The target is a DUF402 domain-containing protein from Mycoplasmatota.

Target sequence: MHVKINDLRVGTILKVQAYKFNGLLYRQWNQAKIIYNNEKHIVLILYKTKVTELNGSGWVYKEPVIWFMPKKQNFNCLILIKKNGFYRYINLASTPIFEDDTIKFIDYDLDVKCYPQKELKIVDRDEFNTNGKLMKYPDSLKNKILDELSNVIKMYNNFQYFFSDEIIKYYLKIAENDKILLNVKNYLTPIIKNKKTNINSNKTFSKQGRRNFNNREKFINSTLRNA

Starting minibinder sequence: MEDPAEKAKKEVKEVMKKGYVSNKEFAYFSIAFFSLGYASGMSESEILAKYIRFRRNGKKEFLKDLLKFLKKLLKKLKKKKKK

The two are predicted to dock like this:
């Protein structure tokens, strides 16, 4: 009998794998725990998870990571929970599958970064163009990915979904109740301070989201290390 | 002017004749599977799932499964043209 992603139980510990659009295993997270699973998304928590890349290089997360994986949208979001705020890394990606006790998805090179008190940045546009040629991305796929990027930007501008601190805090509380994270307060207090240091209004946030988001930081999540 | 699926089928048969599959050939056919799968109307999730299953037992088995896929795809395209 084949277990489907919708049948995975909360508390299940599994691997996550990202592939490129040629079937190459690009990156693996050696363990993640399911903390929520419904018709809309699956939410994972990573604690001291080892990440391995194609070339054998890797790292271990030093902080808790929460991972939002929508089941019907072409993106997913890893969030590093640091004392000074939520560091959001959004991958443009296929919807996830479950195979070989592993959640798997295709990574489409484009990433969006949203760090505390900084403008949203789109990274690895050059990689998307290069891989589109090498792996022969169909034009309709490219358009779909760019449309989904536009949707991510709209979500950012409207503080929707994983751009809402309240949604992240809700799932952190679930992880604390599951005893995978202790002392959630240690991770939340600096975030509240950072949020209040600027003169912000709803309209100010909307205008910030419409700012030019040039890719100043070409690569931070090691997606280019395999070259 | 050759249909990419017809070309891929020919190439798979040629490689299968020699009895081994190089890493270069496997990479080439992997790209072909993803591109042709998407062009045929498969979702990305379906493509990835089939790829994982097709490659499970090695590069030779992958080519056997790819050949079956290509034959099925070409038969489907022939029916569409007749209509």
């Amino acid at each position: 009998m084949h277990v489907k992603i919708n049948d995975l139980r909360v508390g299940t510990i599994l691997k996550v794998q990202a592939y490129k659009f040629n079937g190459l295993l690009y990156r693996q997270w050696n363990q993640a725990k399911i903390i929520y699973n419904n018709e809309k998304h699956i939410v994972l928590i990573l604690y001291k998870t080892k990440v391995t890349e194609l070339n054998g290089s890797g790292w271990v997360y030093k902080e808790p990571v929460i991972w939002f994986m929508p089941k019907k949208q072409n993106f997913n979001c890893l969030i590093l929970i640091k004392k000074n705020g939520f560091y959001r890394y959004i991958n443009l990606a296929s919807t996830p599958i479950f195979e070989d006790d592993t959640i798997k998805f295709i990574d489409y090179d484009l990433d969006v970064k949203c760090y505390p008190q900084k403008e949203l940045k789109i990274v690895d546009r050059d990689e998307f163009n290069t891989n589109g040629k090498l792996m022969k991305y169909p034009d309709s796929l490219k358009n779909k990915i760019l449309d989904e990027l536009s949707n991510v930007i709209k979500m950012y501008n409207n503080f929707q979904y994983f751009f809402s601190d309240e949604i992240i805090k809700y799932y952190l509380k679930i992880a604390e109740n599951d005893k995978i994270l202790l002392n959630v307060k240690n991770y939340l207090t600096p975030i509240i301070k950072n949020k209040k240091t600027n003169i912000n209004s709803n309209k100010t946030f909307s205008k910030q989201g419409r700012r030019n988001f040039n890719n100043r930081e070409k690569f931070i999540n090691s997606t280019l290390r395999n070259a | 002017m050759e249909d990419p699926a017809e070309k891929a089928k020919k190439e798979v048969k040629e490689v299968m004749k020699k009895g081994y599959v190089s890493n270069k050939e496997f990479a080439y056919f992997s790209i072909a599977f993803f591109s042709l799968g998407y062009a045929s109307g498969m979702s990305e999730s379906e493509i990835l799932a089939k790829y994982i299953r097709f490659r499970r037992n090695g590069k030779k088995e992958f080519l056997k499964d790819l050949l079956k896929f290509l034959k099925k795809l070409l038969k489907k395209l022939k029916k569409k043209k007749k209509k």

However plausible they look, all the structures and binding effects described here are computed, not measured.

The first step, Phe34Tyr/Tyr38Ile/Ile52Leu, is predicted to bind much worse than the starting design, which remains the running best. Originally, binder Phe34 lies against target Phe21, Asn22, Gly23 and Ile106, while binder Tyr38 covers target Phe21, Pro138, Ser140 and Leu141. Binder Ile52 meets target Tyr19, Glu99 and Lys104. The variant cannot be placed reliably, and the loss cannot be assigned to any one substitution.

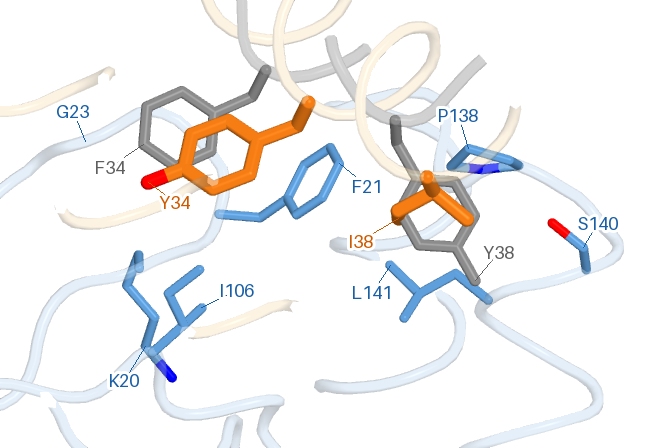
Phe34Tyr and Tyr38Ile near target Phe21, Ile106, Pro138 and Leu141, with old side chains in gray, new ones in orange and target residues in blue. Dashes in these pictures mark polar contacts in a single prediction; some don't hold up in repeat predictions, and the text doesn't count them.

With Leu48Ser, predicted affinity falls sharply, and the step is discarded. Leu48, on the binder's third helix, nestles among target Tyr19, Ile97, Lys104, Phe105 and Ile106. Serine leaves no dependable binding arrangement, probably because a small polar side chain cannot fill this largely hydrophobic site.

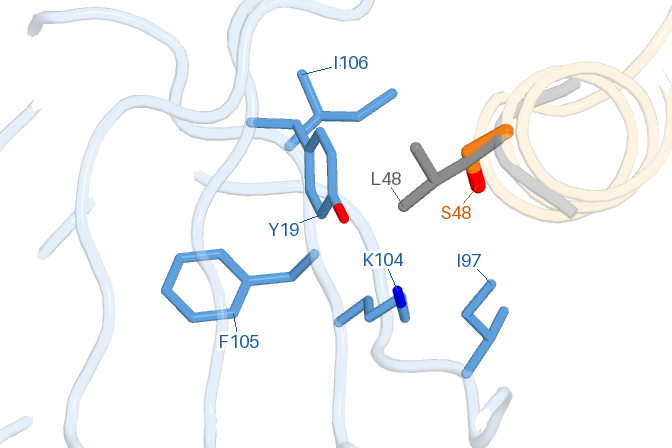
Leu48Ser, laid onto the earlier design's pose, with target Tyr19, Ile97, Lys104 and Ile106.

Phe34Trp is expected to hurt badly and is not kept. Tryptophan preserves the aromatic character of this position on the binder's second helix, yet the complex becomes uncertain. The space by target Phe21, Gly23 and Ile106 may be too tight for its double ring.

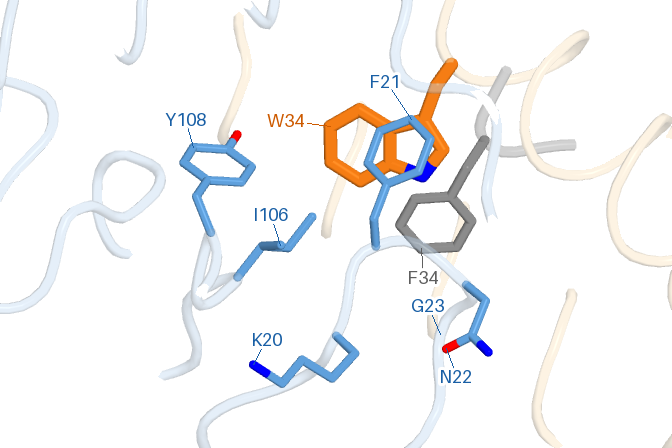
Phe34Trp beside target Phe21, Asn22, Gly23 and Ile106.

Ser30Val/Glu44Lys/Ile52Val is predicted to destabilize the complex severely, so the starting design stands. Binder Ser30 only grazes target Asn22, but binder Glu44 hydrogen-bonds to target Asn74, rests against Ser94 and Leu141, and forms a salt bridge with Lys144. Reversing that charge could explain why no clear binding mode emerges, though the two valines may also contribute.

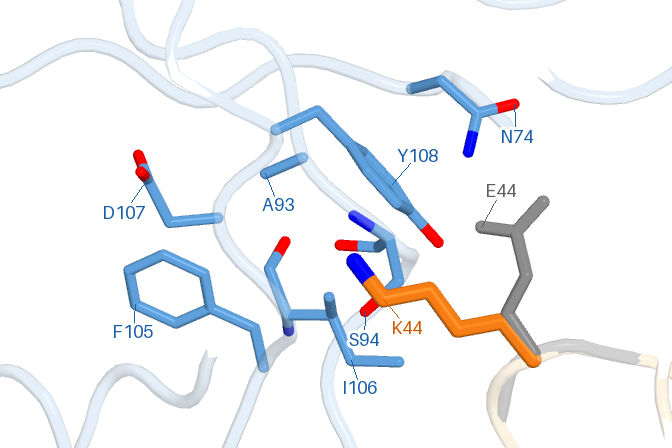
Glu44Lys, laid onto the earlier design's pose, near target Asn74, Ser94 and Tyr108.

The next step, Phe34Tyr/Glu44Asp/Leu48Ile, brings a steep fall in predicted affinity and is dropped. Each substitution looks conservative: an added hydroxyl, a shorter acid, a shifted branch. Together they leave the binder without a reliable placement, which suggests that matching chemical class is not enough across these three contact sites.

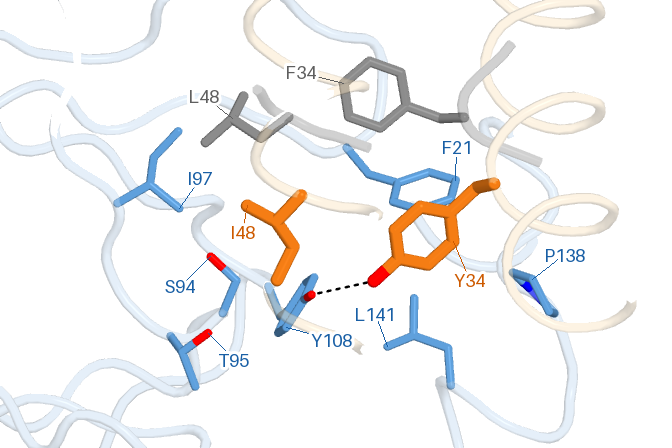
Phe34Tyr and Leu48Ile with target Phe21, Thr95, Ile97 and Tyr108.

Glu44Phe is predicted to bind far worse and is set aside. A phenyl ring can reproduce neither the hydrogen bond to target Asn74 nor the salt bridge to target Lys144, and no trustworthy complex forms in the model. Since it is the only substitution here, it suggests that this site depends on polar interactions that hydrophobic bulk cannot replace.

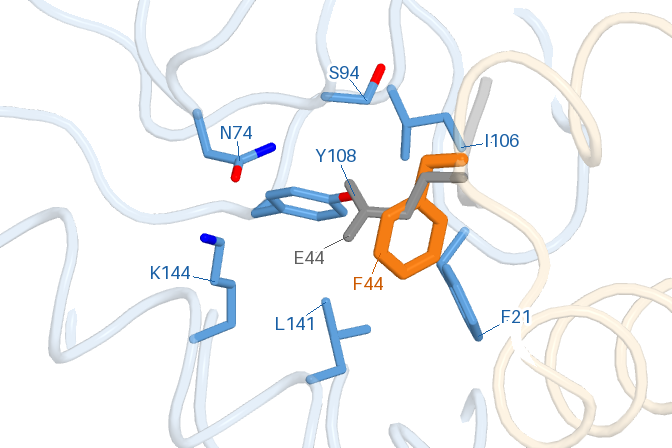
Glu44Phe among target Asn74, Ser94, Leu141 and Lys144.

Ser35Pro/Arg53Ile/Arg55Tyr is expected to hurt greatly, leaving the running best unchanged. Binder Ser35 only brushes target Phe21 and Lys136, and binder Arg55 only brushes target Gly23, whereas binder Arg53 forms a salt bridge with target Glu99. Isoleucine gives up that charge, and proline may distort the second helix. Either could matter, but the variant's position is too uncertain to tell.

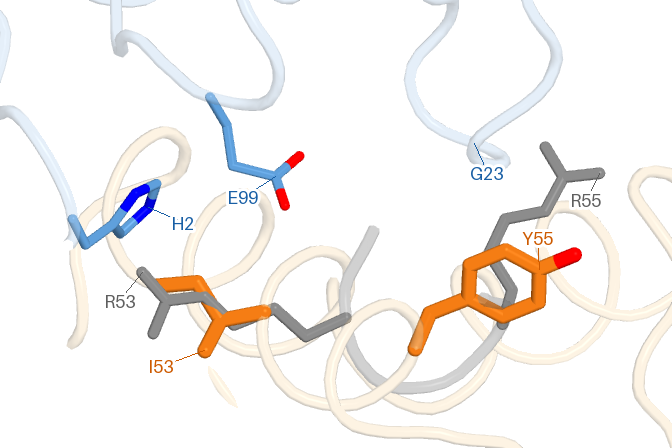
Arg53Ile and Arg55Tyr near target His2, Gly23 and Glu99.

Tyr38Ile alone lowers predicted affinity steeply and is rejected. The isoleucine still touches target Phe21 and Pro138 but no longer reaches Ser140 or Leu141, and binder Ile52 loses its contact with target Glu99. This patch appears to need tyrosine's reach. The substitution could by itself account for the first step's loss.

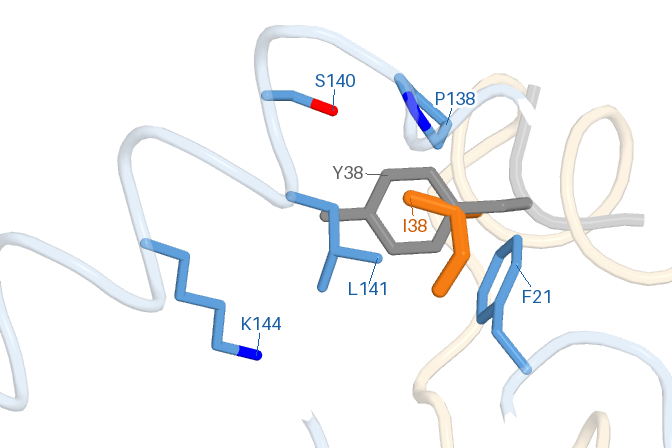
Tyr38Ile with target Phe21, Pro138, Ser140 and Leu141.

For Ser30Ala/Glu44Arg/Ser45Arg, the prediction is much worse binding, and nothing is carried forward. Binder Ser45 originally hydrogen-bonds to both the side chain and backbone of target Thr95. The variant has no well-defined position on the target. Two long, positive side chains probably suit this close polar contact poorly, although their effects are not separated.

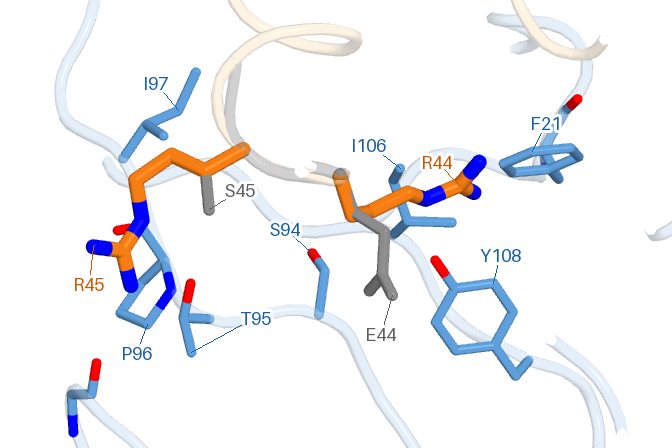
Glu44Arg and Ser45Arg, laid onto the earlier design's pose, near target Ser94, Thr95 and Tyr108.

Arg56Asn is expected to hurt, so the arginine stays. Binder Arg56 forms salt bridges with target Glu99 and Asp100, while the shorter, neutral asparagine makes no lasting contact. Binder Ile52 and Arg53 also stop packing against target Glu99, and a new contact between binder Ser35 and target Lys136 evidently does not compensate. This acidic edge seems to favor a long, positive partner.

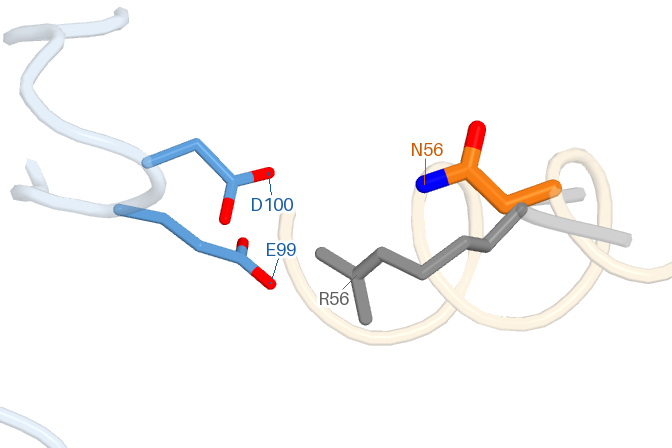
Arg56Asn opposite target Glu99 and Asp100.

Predicted affinity falls with Ile52Tyr, which is not adopted. The tyrosine keeps the contacts with target Tyr19, Glu99 and Lys104 and adds Ile97. Binder Ala27 and Ser30 now meet target Asn22, while binder Phe34 slips away from target Asn22 and Gly23, and binder Glu44 from target Leu141. These mixed changes do not clearly explain the loss.

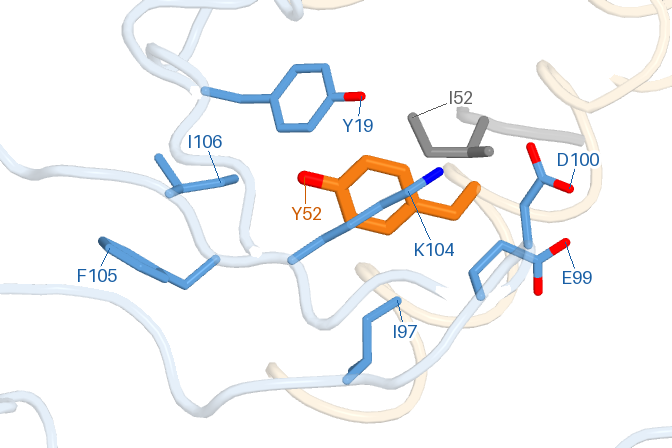
Ile52Tyr with target Tyr19, Ile97, Glu99 and Lys104.

Ile52Phe is predicted to stabilize the complex and becomes the running best. Phenylalanine touches the same target residues as tyrosine, with similar shifts elsewhere, but binder Tyr38 also gains a hydrogen bond to target Tyr108. The two rings differ only by a hydroxyl. A plausible reading is that a ring fills the site well, while the hydroxyl is costly to accommodate.

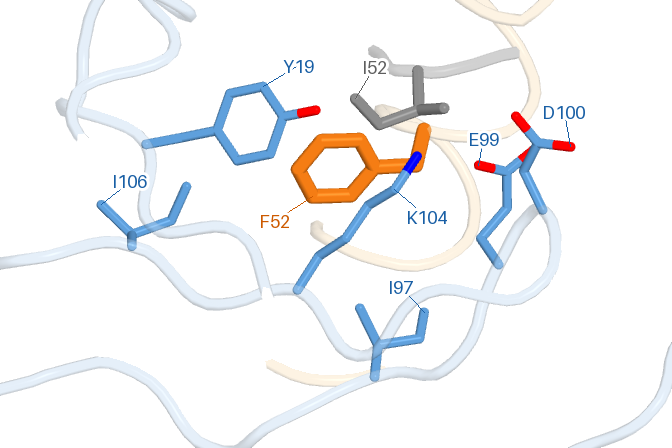
Ile52Phe against target Tyr19, Ile97, Glu99 and Lys104.

Added to the Phe52 design, Phe26Leu/Glu44Asn/Arg55Leu is predicted to destabilize the complex greatly and is discarded. In the running best, binder Glu44 hydrogen-bonds to target Asn74, Thr95 and Tyr108. Binder Arg55 lies against target Tyr19 and bonds to the backbone of Gly23, while binder Phe26 is peripheral. The variant cannot be positioned with confidence, perhaps because both polar attachments are disturbed at once.

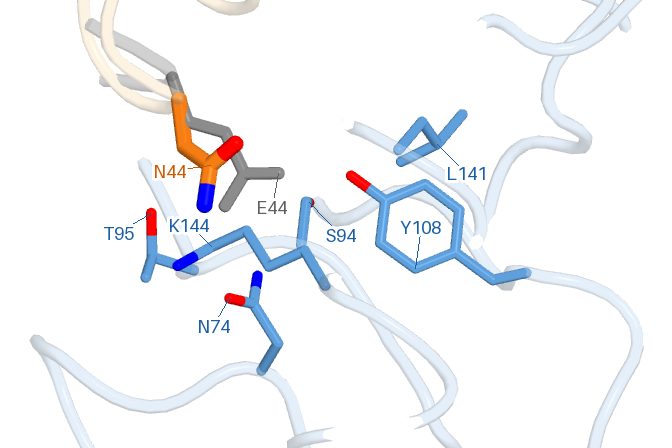
Glu44Asn near target Asn74, Ser94, Thr95 and Tyr108.

Leu48Val is predicted to bind worse than the running best, so leucine is retained. Valine still contacts target Ile97 and Ile106, but binder Tyr38 loses target Phe21 and binder Phe52 loses target Glu99. The shorter side chain may seat the helices differently, and valine is also less favorable in a helix. As with serine, reducing this residue carries a predicted cost.

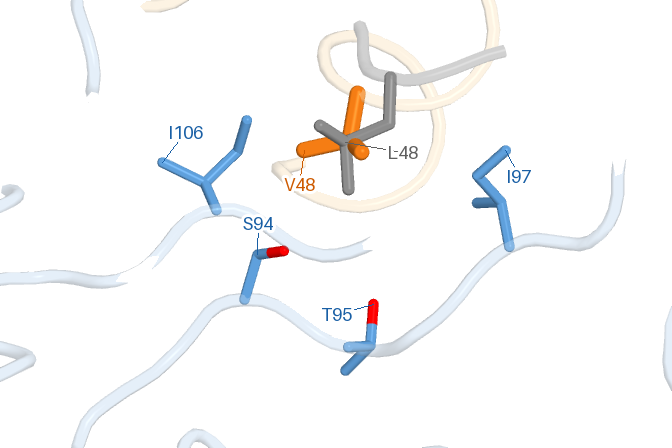
Leu48Val beside target Thr95, Ile97 and Ile106.

With Ile31Ala/Ala39Gln/Ala49Asn, predicted affinity rises, and all three substitutions join Phe52 in the running best. Binder Ala31 keeps isoleucine's contacts with target Phe21, Asn22 and Met135. Where the old alanines made no stable contact, binder Gln39 reaches target Pro138 and binder Asn49 reaches target Ile97. Binder Ser35 also settles against target Phe21 and Pro138, although binder Tyr38 loses Pro138 and binder Arg55 loses target Tyr19. A closer approach and broader coverage may explain the gain, but no single substitution can take the credit.

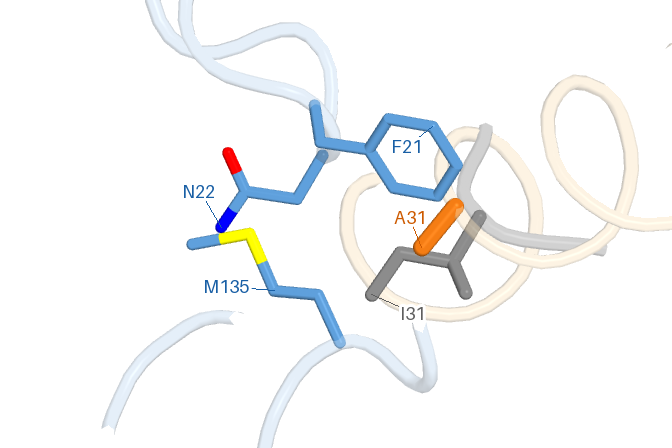
Ile31Ala next to target Phe21, Asn22 and Met135.

Phe52Leu is expected to hurt, and the running best keeps its phenylalanine. Leucine holds on to target Tyr19 and Lys104 but loses Glu99. Binder Phe34 and Tyr38 recover some earlier contacts, while binder Ala27 and Ser30 lose target Asn22 and binder Ala31 loses target Phe21. The flat ring seems to span this site better than a branched aliphatic side chain.

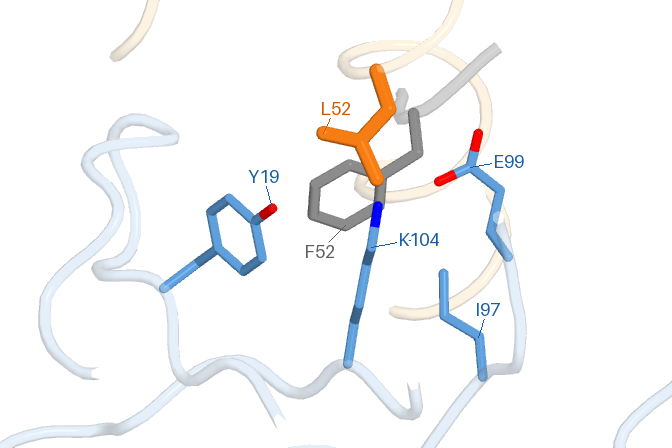
Phe52Leu with target Tyr19, Ile97, Glu99 and Lys104.

Ala27Leu/Tyr51Ser/Arg56Ala is predicted to bind much worse and is not carried forward. Binder Leu27 adds target Leu24 to its contact with Asn22, but binder Ser51 loses target Gly23, and binder Ala56 gives up the salt bridge to target Glu99. Binder Tyr38 also loses target Phe21 and its hydrogen bond to Tyr108. Removing Arg56 fits the earlier result with asparagine, though the other substitutions may share the blame.

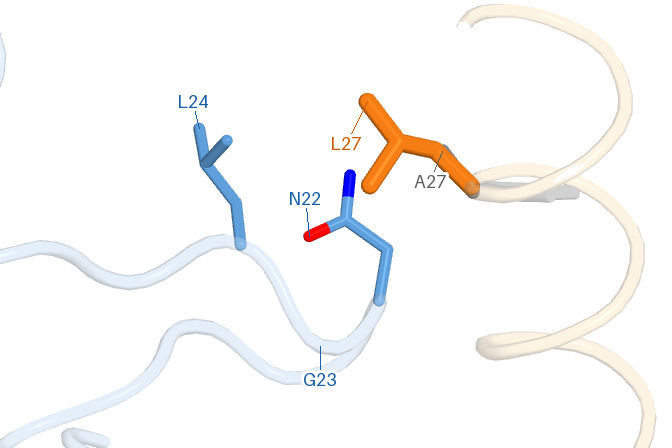
Ala27Leu near target Asn22, Gly23 and Leu24.

The best design overall carries Ile31Ala/Ala39Gln/Ala49Asn/Ile52Phe. It is predicted to bind far better than the starting design, with a confidently modelled interface.

Final sequence: MEDPAEKAKKEVKEVMKKGYVSNKEFAYFSAAFFSLGYQSGMSESEILNKYFRFRRNGKKEFLKDLLKFLKKLLKKLKKKKKK

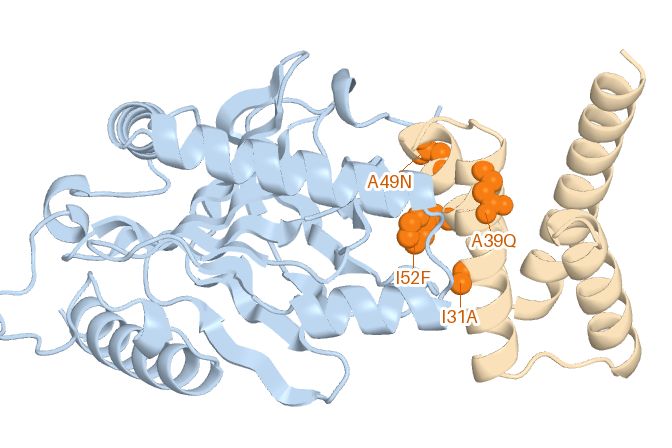
The final complex, with the target in pale blue, the binder in pale orange and side chains that differ from the start as orange spheres.

The predictions favor a binder that presents closely fitted nonpolar side chains from two helices. On the second helix, Phe34 meets target Phe21 and Ile106, while Tyr38 spans target Phe21 and Leu141 and hydrogen-bonds to Tyr108. On the third, Leu48 covers target Ile97 and Ile106, and Phe52 lies against target Tyr19, Glu99 and Lys104. Ala31, Gln39 and Asn49 are favored as a set, facing the target around Met135, Pro138 and Ile97 respectively.

Among polar contacts, the predictions favor Glu44 for its hydrogen bonds to target Asn74, Thr95 and Tyr108, and Arg56 for its salt bridge to target Glu99. Every variant replacing Glu44 is predicted to bind far worse, although only phenylalanine is tested alone. Binder Tyr51 and Arg55, both at target Gly23, are reasonable to keep, but their individual value is unresolved.

On the binder, the predictions argue against tryptophan at 34, isoleucine at 38, smaller residues at 48, tyrosine or leucine in place of Phe52, and loss of the charge at 44 or 56. They also suggest caution with proline inside the second helix and with large, positive side chains facing target Thr95, though these appear only in combined steps.